The surface this nanobody covers is a patchwork of strands and loops on a clan AA aspartic protease from the TACK group, with exposed valines, tyrosines and acidic side chains. Every structure and binding outcome here comes from computation, with nothing measured in the laboratory.

Target sequence: MVVRVPLEIKYLGNSLATSALVNSGYEADEPEIHLPLGFIERLGMKHEEARSEKYRVVGAEVSTRILGYVDVRINLEGRMTGWIKTRAVMVPGEYEVIISDALAEELGIILVKPKKGLWKLYGEELERESVEPQYWIE

Starting nanobody: QVQLQESGGGLVQAGGSLRLSCAASGTISSIDPMGWYRQAPGKEREFVATIYSNGLIIYADSVKGRFTISRDNAKNTVYLQMNSLKPEDTAVYYCAVRDLAGGLVYYWGQGTQVTVSS

Computed backbone of the complex, before any changes:
């Protein structure tokens, strides 16, 4: 199941647009987003003094960095949506933005045919195609 | 579920070369990217290199120009050619793949030891 949606992410006075992977089954107790190093640097977030936290994964622990909070909304023309306060983390070796199930739900994202990249917004009939992936290398 | 089998580690003198392999099997239709991480004793596991199915390749700064990652999609195998090895490259090397569809799940191999003597 692979759906990528267009987001706008804001931190303090800065905002950036990006594709984001909706990874169904990415469970967190609150809206959460993985941000690549290249993205957080362009957004102006500090990361060098961020506390480390271990993420349990199959077969090993992966260290994550807790970055704080950002504001997130769907980035579609003609939509005046509110911002969703979202916990931001960074995992070394990740290069695209990834969102939790809780964040996808708050954004109103419904997966229609995820293997075909089809999704829609809650309350709308229009089915939308996955956007192209955006990778944040530098 | 995905199974990963690394091979190719060993003992080598500084300046030498090794080639690591990692074959993936099982339910692999949604795994991307494939990559390598390493862990030296007492240190956190660190990123080495990754390769996406669309051909995008990223290296950690510490290995750029010395290491080359590649993949054979027909064999579901990722390789790491390590040249100009330094004692600082000594670590257990882990193959890792991410499942794009099954939550934020990484599958890891058991690791292969690389030891670079000076």
């Amino acid at each position: 199941m692979v759906v990528r949606v267009p987001l706008e992410i804001k931190y303090l006075g800065n905002s950036l647009a990006t594709s984001a992977l909706v990874n169904s089954g990415y469970e967190a107790d609150e809206p959460e987003i993985h941000l690549p190093l290249g993205f957080i640097e362009r957004l102006g977030m500090k990361h060098e003094e961020a506390r480390s936290e271990k993420y349990r994964v199959v077969g090993a622990e992966v260290s994550t960095r807790i970055l704080g909070y950002v504001d997130v909304r769907i980035n579609l023309e003609g939509r005046m949506t509110g911002w969703i306060k979202t916990r931001a983390v960074m995992v070394p070796g990740e290069y695209e933005v990834i969102i939790s199930d809780a964040l996808a739900e708050e954004l109103g994202i419904i997966l229609v045919k995820p293997k075909k990249g089809l999704w829609k917004l809650y309350g709308e009939e229009l089915e939308r195609e996955s956007v192209e992936p955006q990778y944040w290398i530098e | 579920q995905v199974q990963l089998q690394e091979s190719g580690g060993g003992l080598v003198q500084a300046g030498g070369s090794l080639r690591l392999s990692c074959a993936a099997s099982g339910t692999i239709s949604s795994i991307d990217p494939m990559g390598w991480y390493r862990q030296a004793p007492g240190k956190e596991r660190e990123f080495v290199a990754t390769i996406y199915s669309n051909g995008l390749i990223i290296y950690a700064d510490s290995v750029k120009g010395r290491f080359t990652i590649s993949r054979d999609n027909a064999k579901n195998t990722v390789y790491l050619q390590m040249n100009s090895l330094k004692p600082e490259d000594t670590a257990v090397y882990y193959c890792a793949v991410r499942d794009l569809a099954g939550g934020l799940v990484y599958y890891w191999g058991q690791g292969t030891q690389v030891t670079v003597s000076s």

Residues are numbered sequentially along each chain, not by an antibody scheme. At the start, the binder's CDR2 loop lies against target Y95, Y135 and I137, while CDR3 reaches target V2, N23, Y26, V57 and E94, among others. All substitutions are in the binder, and each variant is built on and compared with the current lead, initially the starting nanobody.

## Variant 1

What follows from R to G at position 98, which grazes target L21, E94 and I98, and G to D at position 103, whose backbone hydrogen-bonds to target N23 and S24?

The pair is predicted to diminish binding. No reliable pose emerges, so contacts cannot show which substitution is responsible.

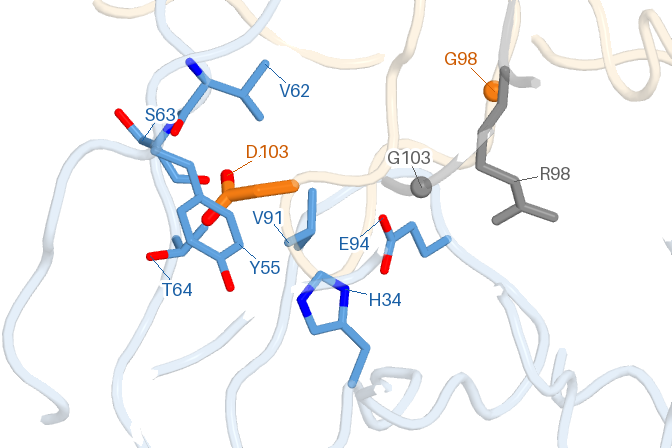
R to G at position 98 and G to D at position 103 are overlaid on the earlier pose, with old side chains gray, new ones orange and target residues, including H34, V91 and E94, blue. The close-ups each come from a single predicted structure, whose polar contacts are dashed; the text follows the consensus of the predictions, so the two can differ.

## Variant 2

Binder L100 rests on target V2, and binder V105 on target V58. How do L to F at position 100 and V to L at position 105 fare?

This variant is superior by the score and becomes the current lead. F100 spreads across target M1, V2, L21 and N23, while L105 meets target V57. Binder Y52 gains hydrogen bonds to target E94 and the Y95 backbone, though binder Y106 stops packing against E94. Broader hydrophobic coverage and the new bonds may both contribute.

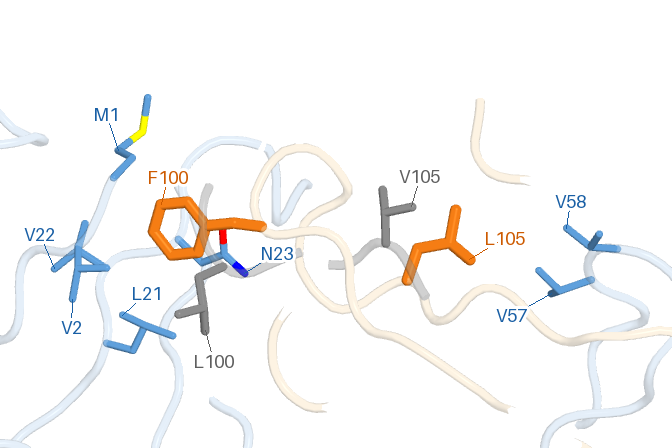
L to F at position 100 and V to L at position 105, near target V2, L21 and V57.

## Variant 3

What comes of N to A at position 54, which hydrogen-bonds to target Y135, with I to S at position 58, which lies against target Y95 and I137?

Predicted binding is about unchanged, and the current lead stays. A54 has no lasting contact, but S58 keeps both neighbours and hydrogen-bonds to target Y95, perhaps offsetting the loss.

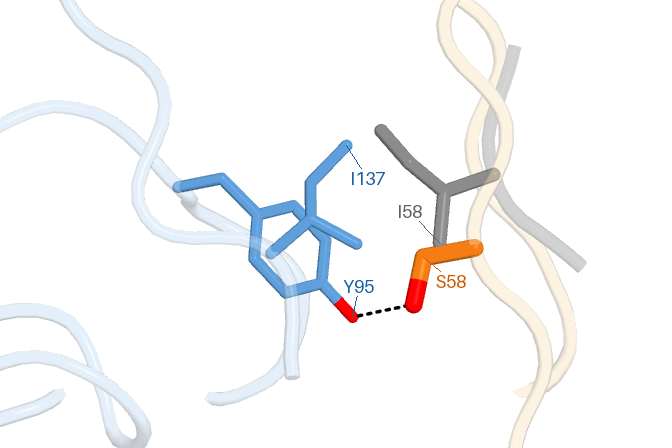
I to S at position 58, beside target Y95 and I137.

## Variant 4

Binder G103 bonds to target N23 through its backbone, and binder L105 touches target V57. What about G to N at position 103 and L to F at position 105?

Together they are predicted to diminish binding sharply. The complex cannot be modelled with confidence; crowding of CDR3 by the larger side chains is one possibility.

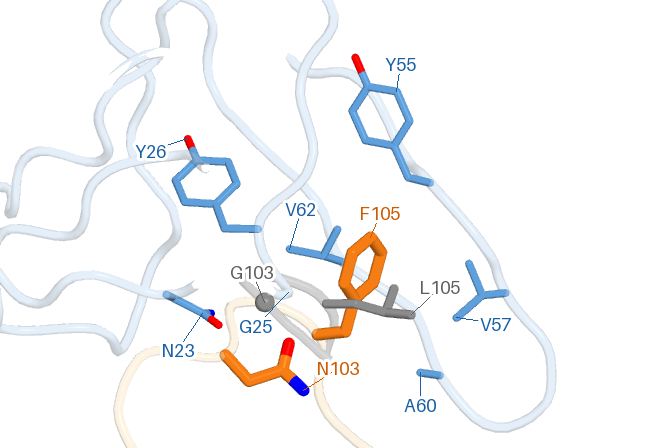
G to N at position 103 and L to F at position 105, near target N23 and V57.

## Variant 5

Binder Y52 hydrogen-bonds to target E94 and the Y95 backbone, and leans on target Y95 and Y135. What does Y to F at position 52 do?

The result is inferior by the score, with no dependable pose. Phenylalanine lacks only the hydroxyl, which suggests that this group's hydrogen bonds matter.

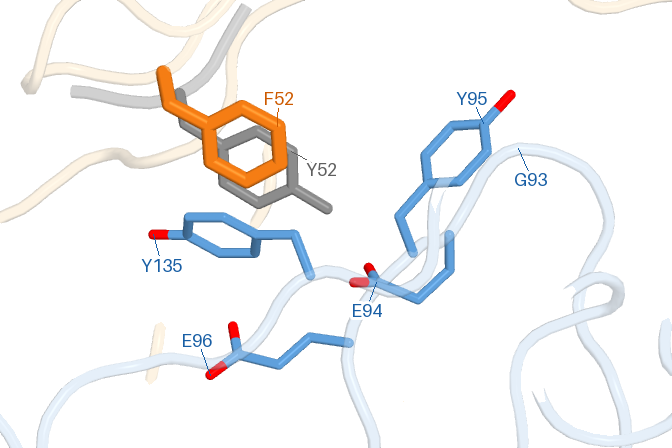
Y to F at position 52, beside target E94, Y95 and Y135.

## Variant 6

How does Y to H at position 52, bonded to target E94 and Y95, combine with F to L at position 100, which covers target M1, V2, L21 and N23?

The combination is predicted to diminish binding. H52 touches target Y95 and Y135 without the hydrogen bonds, and L100 makes only a backbone bond to target N23. Binder T50 and L105 also lose their packing. Histidine may be too short to replace tyrosine here.

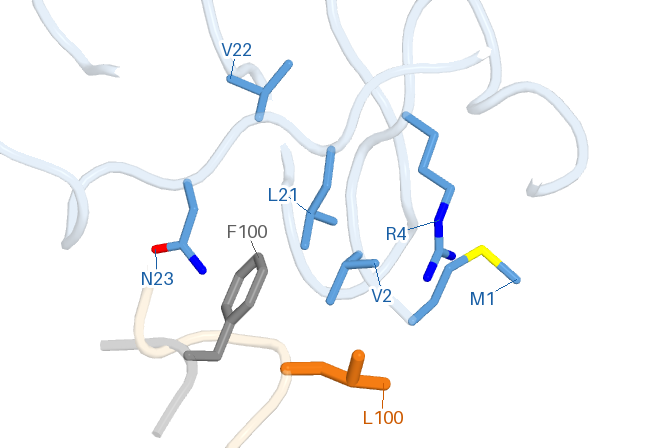
F to L at position 100, near target V2, L21 and N23.

## Variant 7

What if F to L at position 100, removing the ring from target V2 and L21, accompanies L to V at position 56, which contacts target Y135 and I137?

The variant is about level by the score and is not kept. V56 retains only target Y135, and the L100 backbone bonds to target N23. Target E61 gains a salt bridge with binder R45 and contacts with binder L105 and Y106, which may compensate for lost packing.

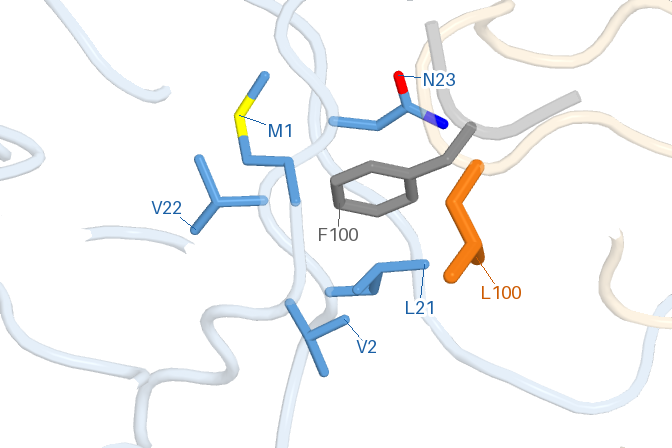
F to L at position 100, with target M1, V2 and L21.

## Variant 8

Binder Y52 bonds to target E94 and Y95, while binder I58 sits against target Y95 and I137. What happens with Y to R at position 52 and I to H at position 58?

This design is far inferior by the score, and its placement is uncertain. Although arginine could in principle pair with glutamate, it may fit poorly where a flat ring lies among target tyrosines.

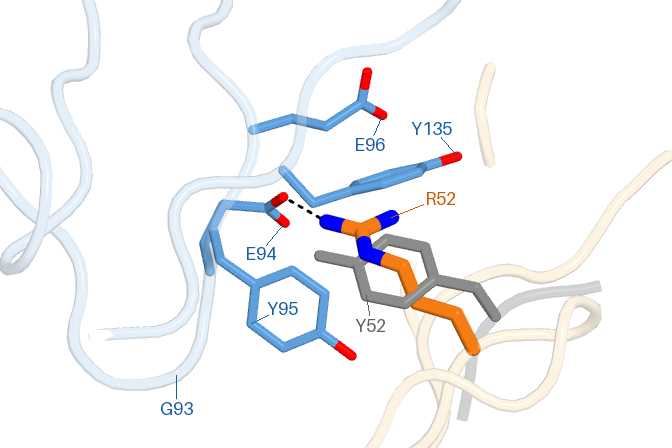
Y to R at position 52, near target E94, Y95 and Y135.

## Variant 9

What results from F to Y at position 100, on the patch around target V2 and L21, plus G to V at position 102, which only brushes target G25?

The substitutions are predicted to diminish binding, and no trustworthy pose is found. A hydroxyl may suit that greasy patch poorly, or valine may restrict the loop.

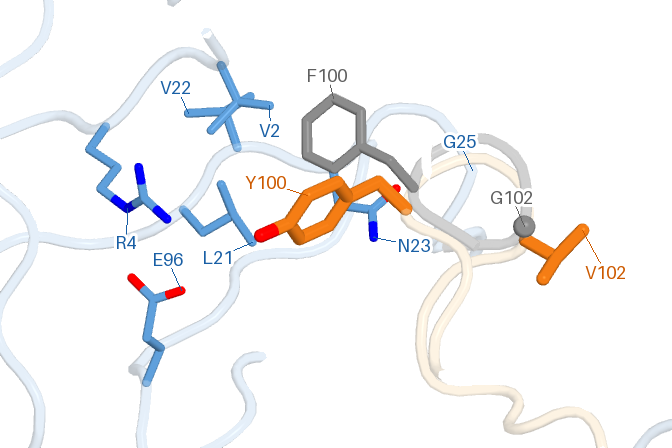
F to Y at position 100 and G to V at position 102, near target V2, L21 and G25.

## Variant 10

Binder R98 now forms a salt bridge with target E94, and binder L104 nestles among target Y26, H34 and V91. How do R to W at position 98 and L to W at position 104 perform?

By the score they are far inferior, leaving no convincing pose. Tryptophan cannot form the salt bridge, and two bulky rings may overfill the site.

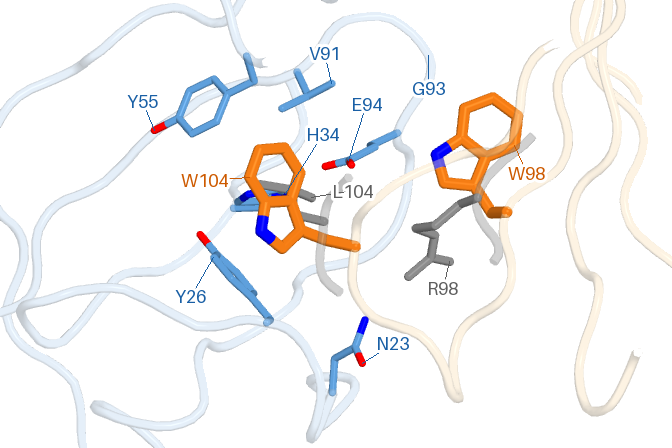
R to W at position 98 and L to W at position 104, near target Y26, H34 and E94.

## Variant 11

What is the effect of T to Y at position 50, against target Y95, with F to I at position 100, against target M1, V2, L21 and N23?

The pair is predicted to diminish binding. Y50 still meets target Y95, I100 keeps target V2 and L21, and CDR3 adds backbone bonds. However, binder Y52 loses both hydrogen bonds, possibly displaced by its larger neighbour.

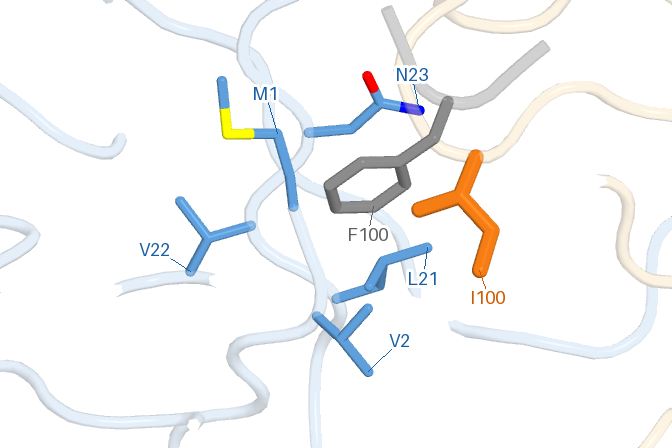
F to I at position 100, beside target V2, L21 and N23.

## Variant 12

Suppose F to I at position 100, on that same patch, comes with L to S at position 104, which contacts target Y26, H34 and V91?

Predicted binding holds roughly steady, and the current lead remains. I100 keeps target V2 and L21, while S104 hardly reaches the target. Binder G103 and L105 lose contacts as binder W108 gains target V57. The contacts do not readily explain this tolerance.

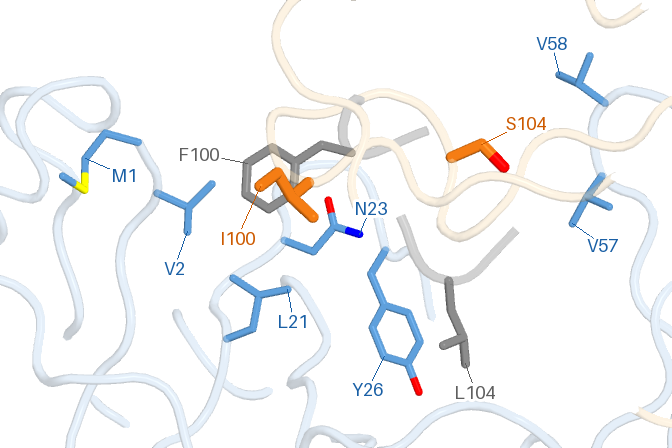
F to I at position 100 and L to S at position 104, near target V2, L21 and Y26.

## Variant 13

Binder A101 only skims target S24 and G25. What does A to G at position 101 bring?

It is predicted to boost binding and joins the current lead. The G101 backbone hydrogen-bonds to target N23 and the S24 backbone. Losing the methyl group probably lets the loop bend closer to the target.

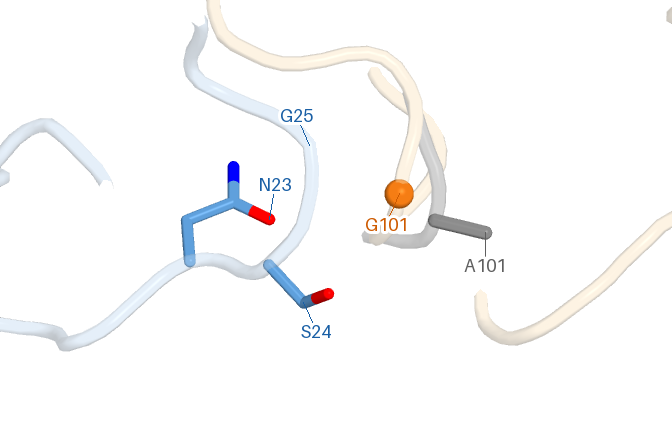
A to G at position 101, beside target N23, S24 and G25.

## Variant 14

With binder G101 in place, how does Y to F at position 52 fare, where tyrosine still bonds to target E94 and Y95?

It is far inferior by the score and yields no reliable pose. The extra CDR3 bonds apparently cannot make up for the missing hydroxyl.

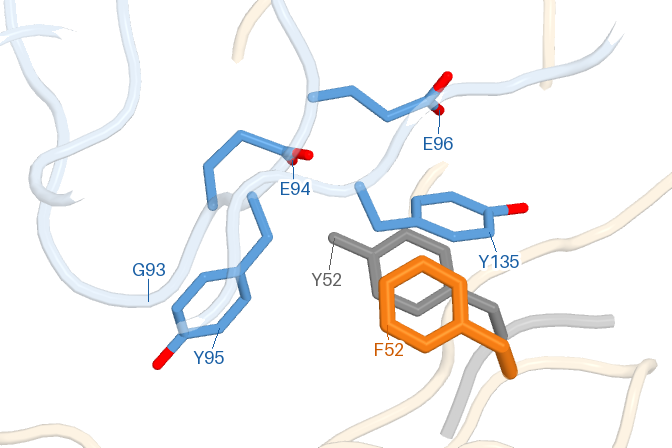
Y to F at position 52, near target E94, Y95 and Y135.

## Variant 15

Binder P33 scarcely meets target E94, and binder G102 grazes target S24 and G25. What about P to K at position 33 and G to F at position 102?

This variant is predicted to diminish binding. K33 forms a salt bridge with target E94 and bonds to the target G93 backbone, while F102 finds no stable partner. Binder Y52 loses both hydrogen bonds and binder T50 its packing, so lysine may be disrupting an existing network.

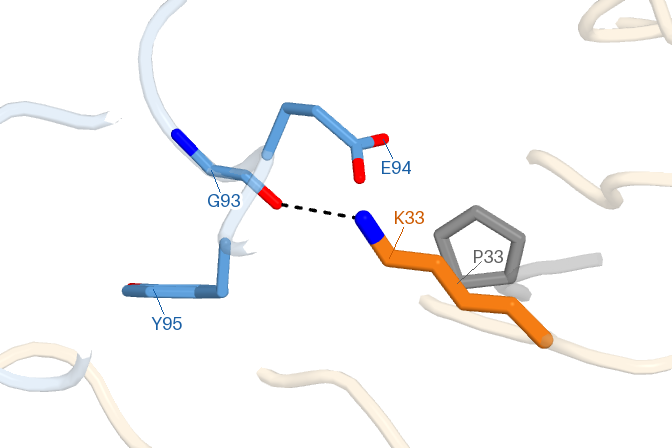
P to K at position 33, beside target G93, E94 and Y95.

## Variant 16

What follows from P to Y at position 33, at the fringe of target E94, and D to R at position 99, which has no consistent target contact?

They are predicted to boost binding greatly, and both enter the current lead. Y33 lies against target G93 and E94 and bonds to the G93 backbone, leaving binder Y52's bonds intact. The R99 backbone bonds to target N23, binder G103 to target S24, and binder Y107 reaches target V58. These gains seem to outweigh binder D32 approaching the like-charged target E96, though neither substitution can be credited alone.

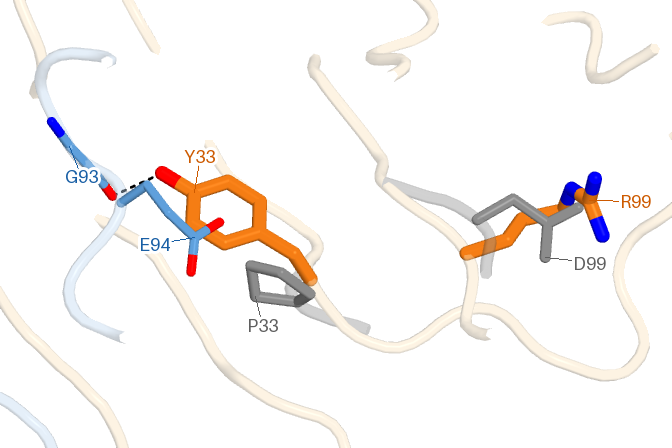
P to Y at position 33 and D to R at position 99, with target G93 and E94.

## Variant 17

Binder L56 rests on target Y135, and binder G102 brushes target N23 and S24. How do L to H at position 56 and G to Y at position 102 compare?

They are inferior by the score. H56 keeps target Y135 and the Y102 backbone bonds to target N23, but binder R99 loses its bond, and binder Y106 and Y107 lose packing contacts. Replacing glycine may reshape CDR3.

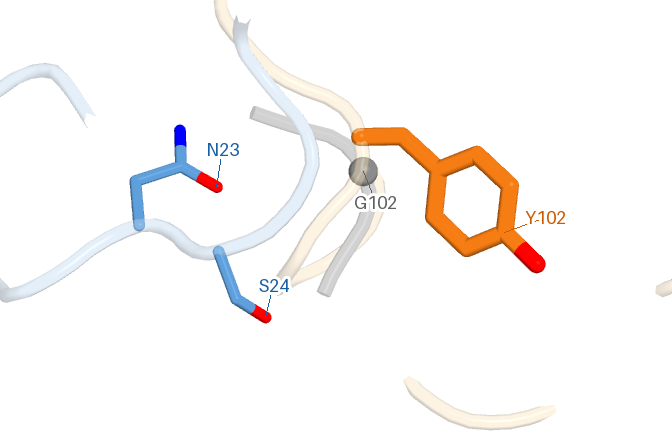
G to Y at position 102, beside target N23 and S24.

## Variant 18

Now that binder Y33 also contacts target E94, what does Y to F at position 52 do, removing the hydroxyl bonded to target E94 and Y95?

The substitution is predicted to diminish binding severely, with no credible pose. The added tyrosine evidently does not make that hydroxyl dispensable.

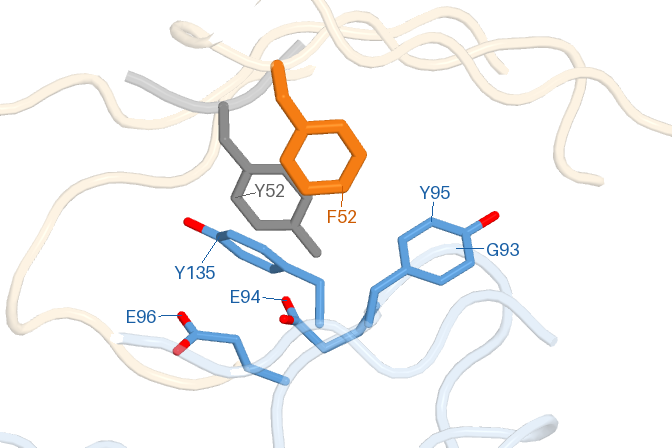
Y to F at position 52, with target E94, Y95 and Y135.

## What does this target want from a binder?

The best design is variant 16, far superior to the start by the score. It carries the new residues Y33, R99, F100, G101 and L105.

Final nanobody: QVQLQESGGGLVQAGGSLRLSCAASGTISSIDYMGWYRQAPGKEREFVATIYSNGLIIYADSVKGRFTISRDNAKNTVYLQMNSLKPEDTAVYYCAVRRFGGGLLYYWGQGTQVTVSS

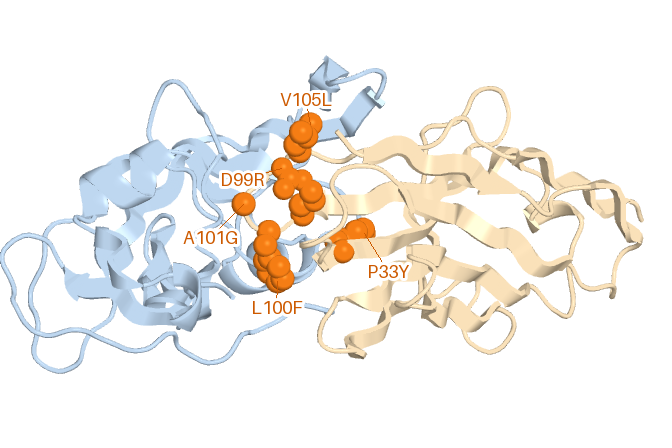
The whole final complex, with the target pale blue, the binder pale orange and side chains that differ from the start as orange spheres.

The predictions favor a hydrogen-bond network around target G93, E94 and Y95. Its clearest requirement is tyrosine at binder position 52, accompanied by Y33, Y106 and the R98 salt bridge. They also favor glycines at binder positions 101 to 103, where the backbone lies along target N23 and S24, although only G101 is tested alone.

Hydrophobic side chains at binder positions 100 and 105 suit target V2, L21 and V57. There is some latitude in the packing, since certain paired substitutions with smaller residues at binder positions 54, 56, 58, 100 and 104 leave predicted binding about level.

The predictions argue against removing the hydroxyl of binder Y52, disturbing its bonds even in exchange for a salt bridge, or adding bulk to the glycine-rich stretch of CDR3.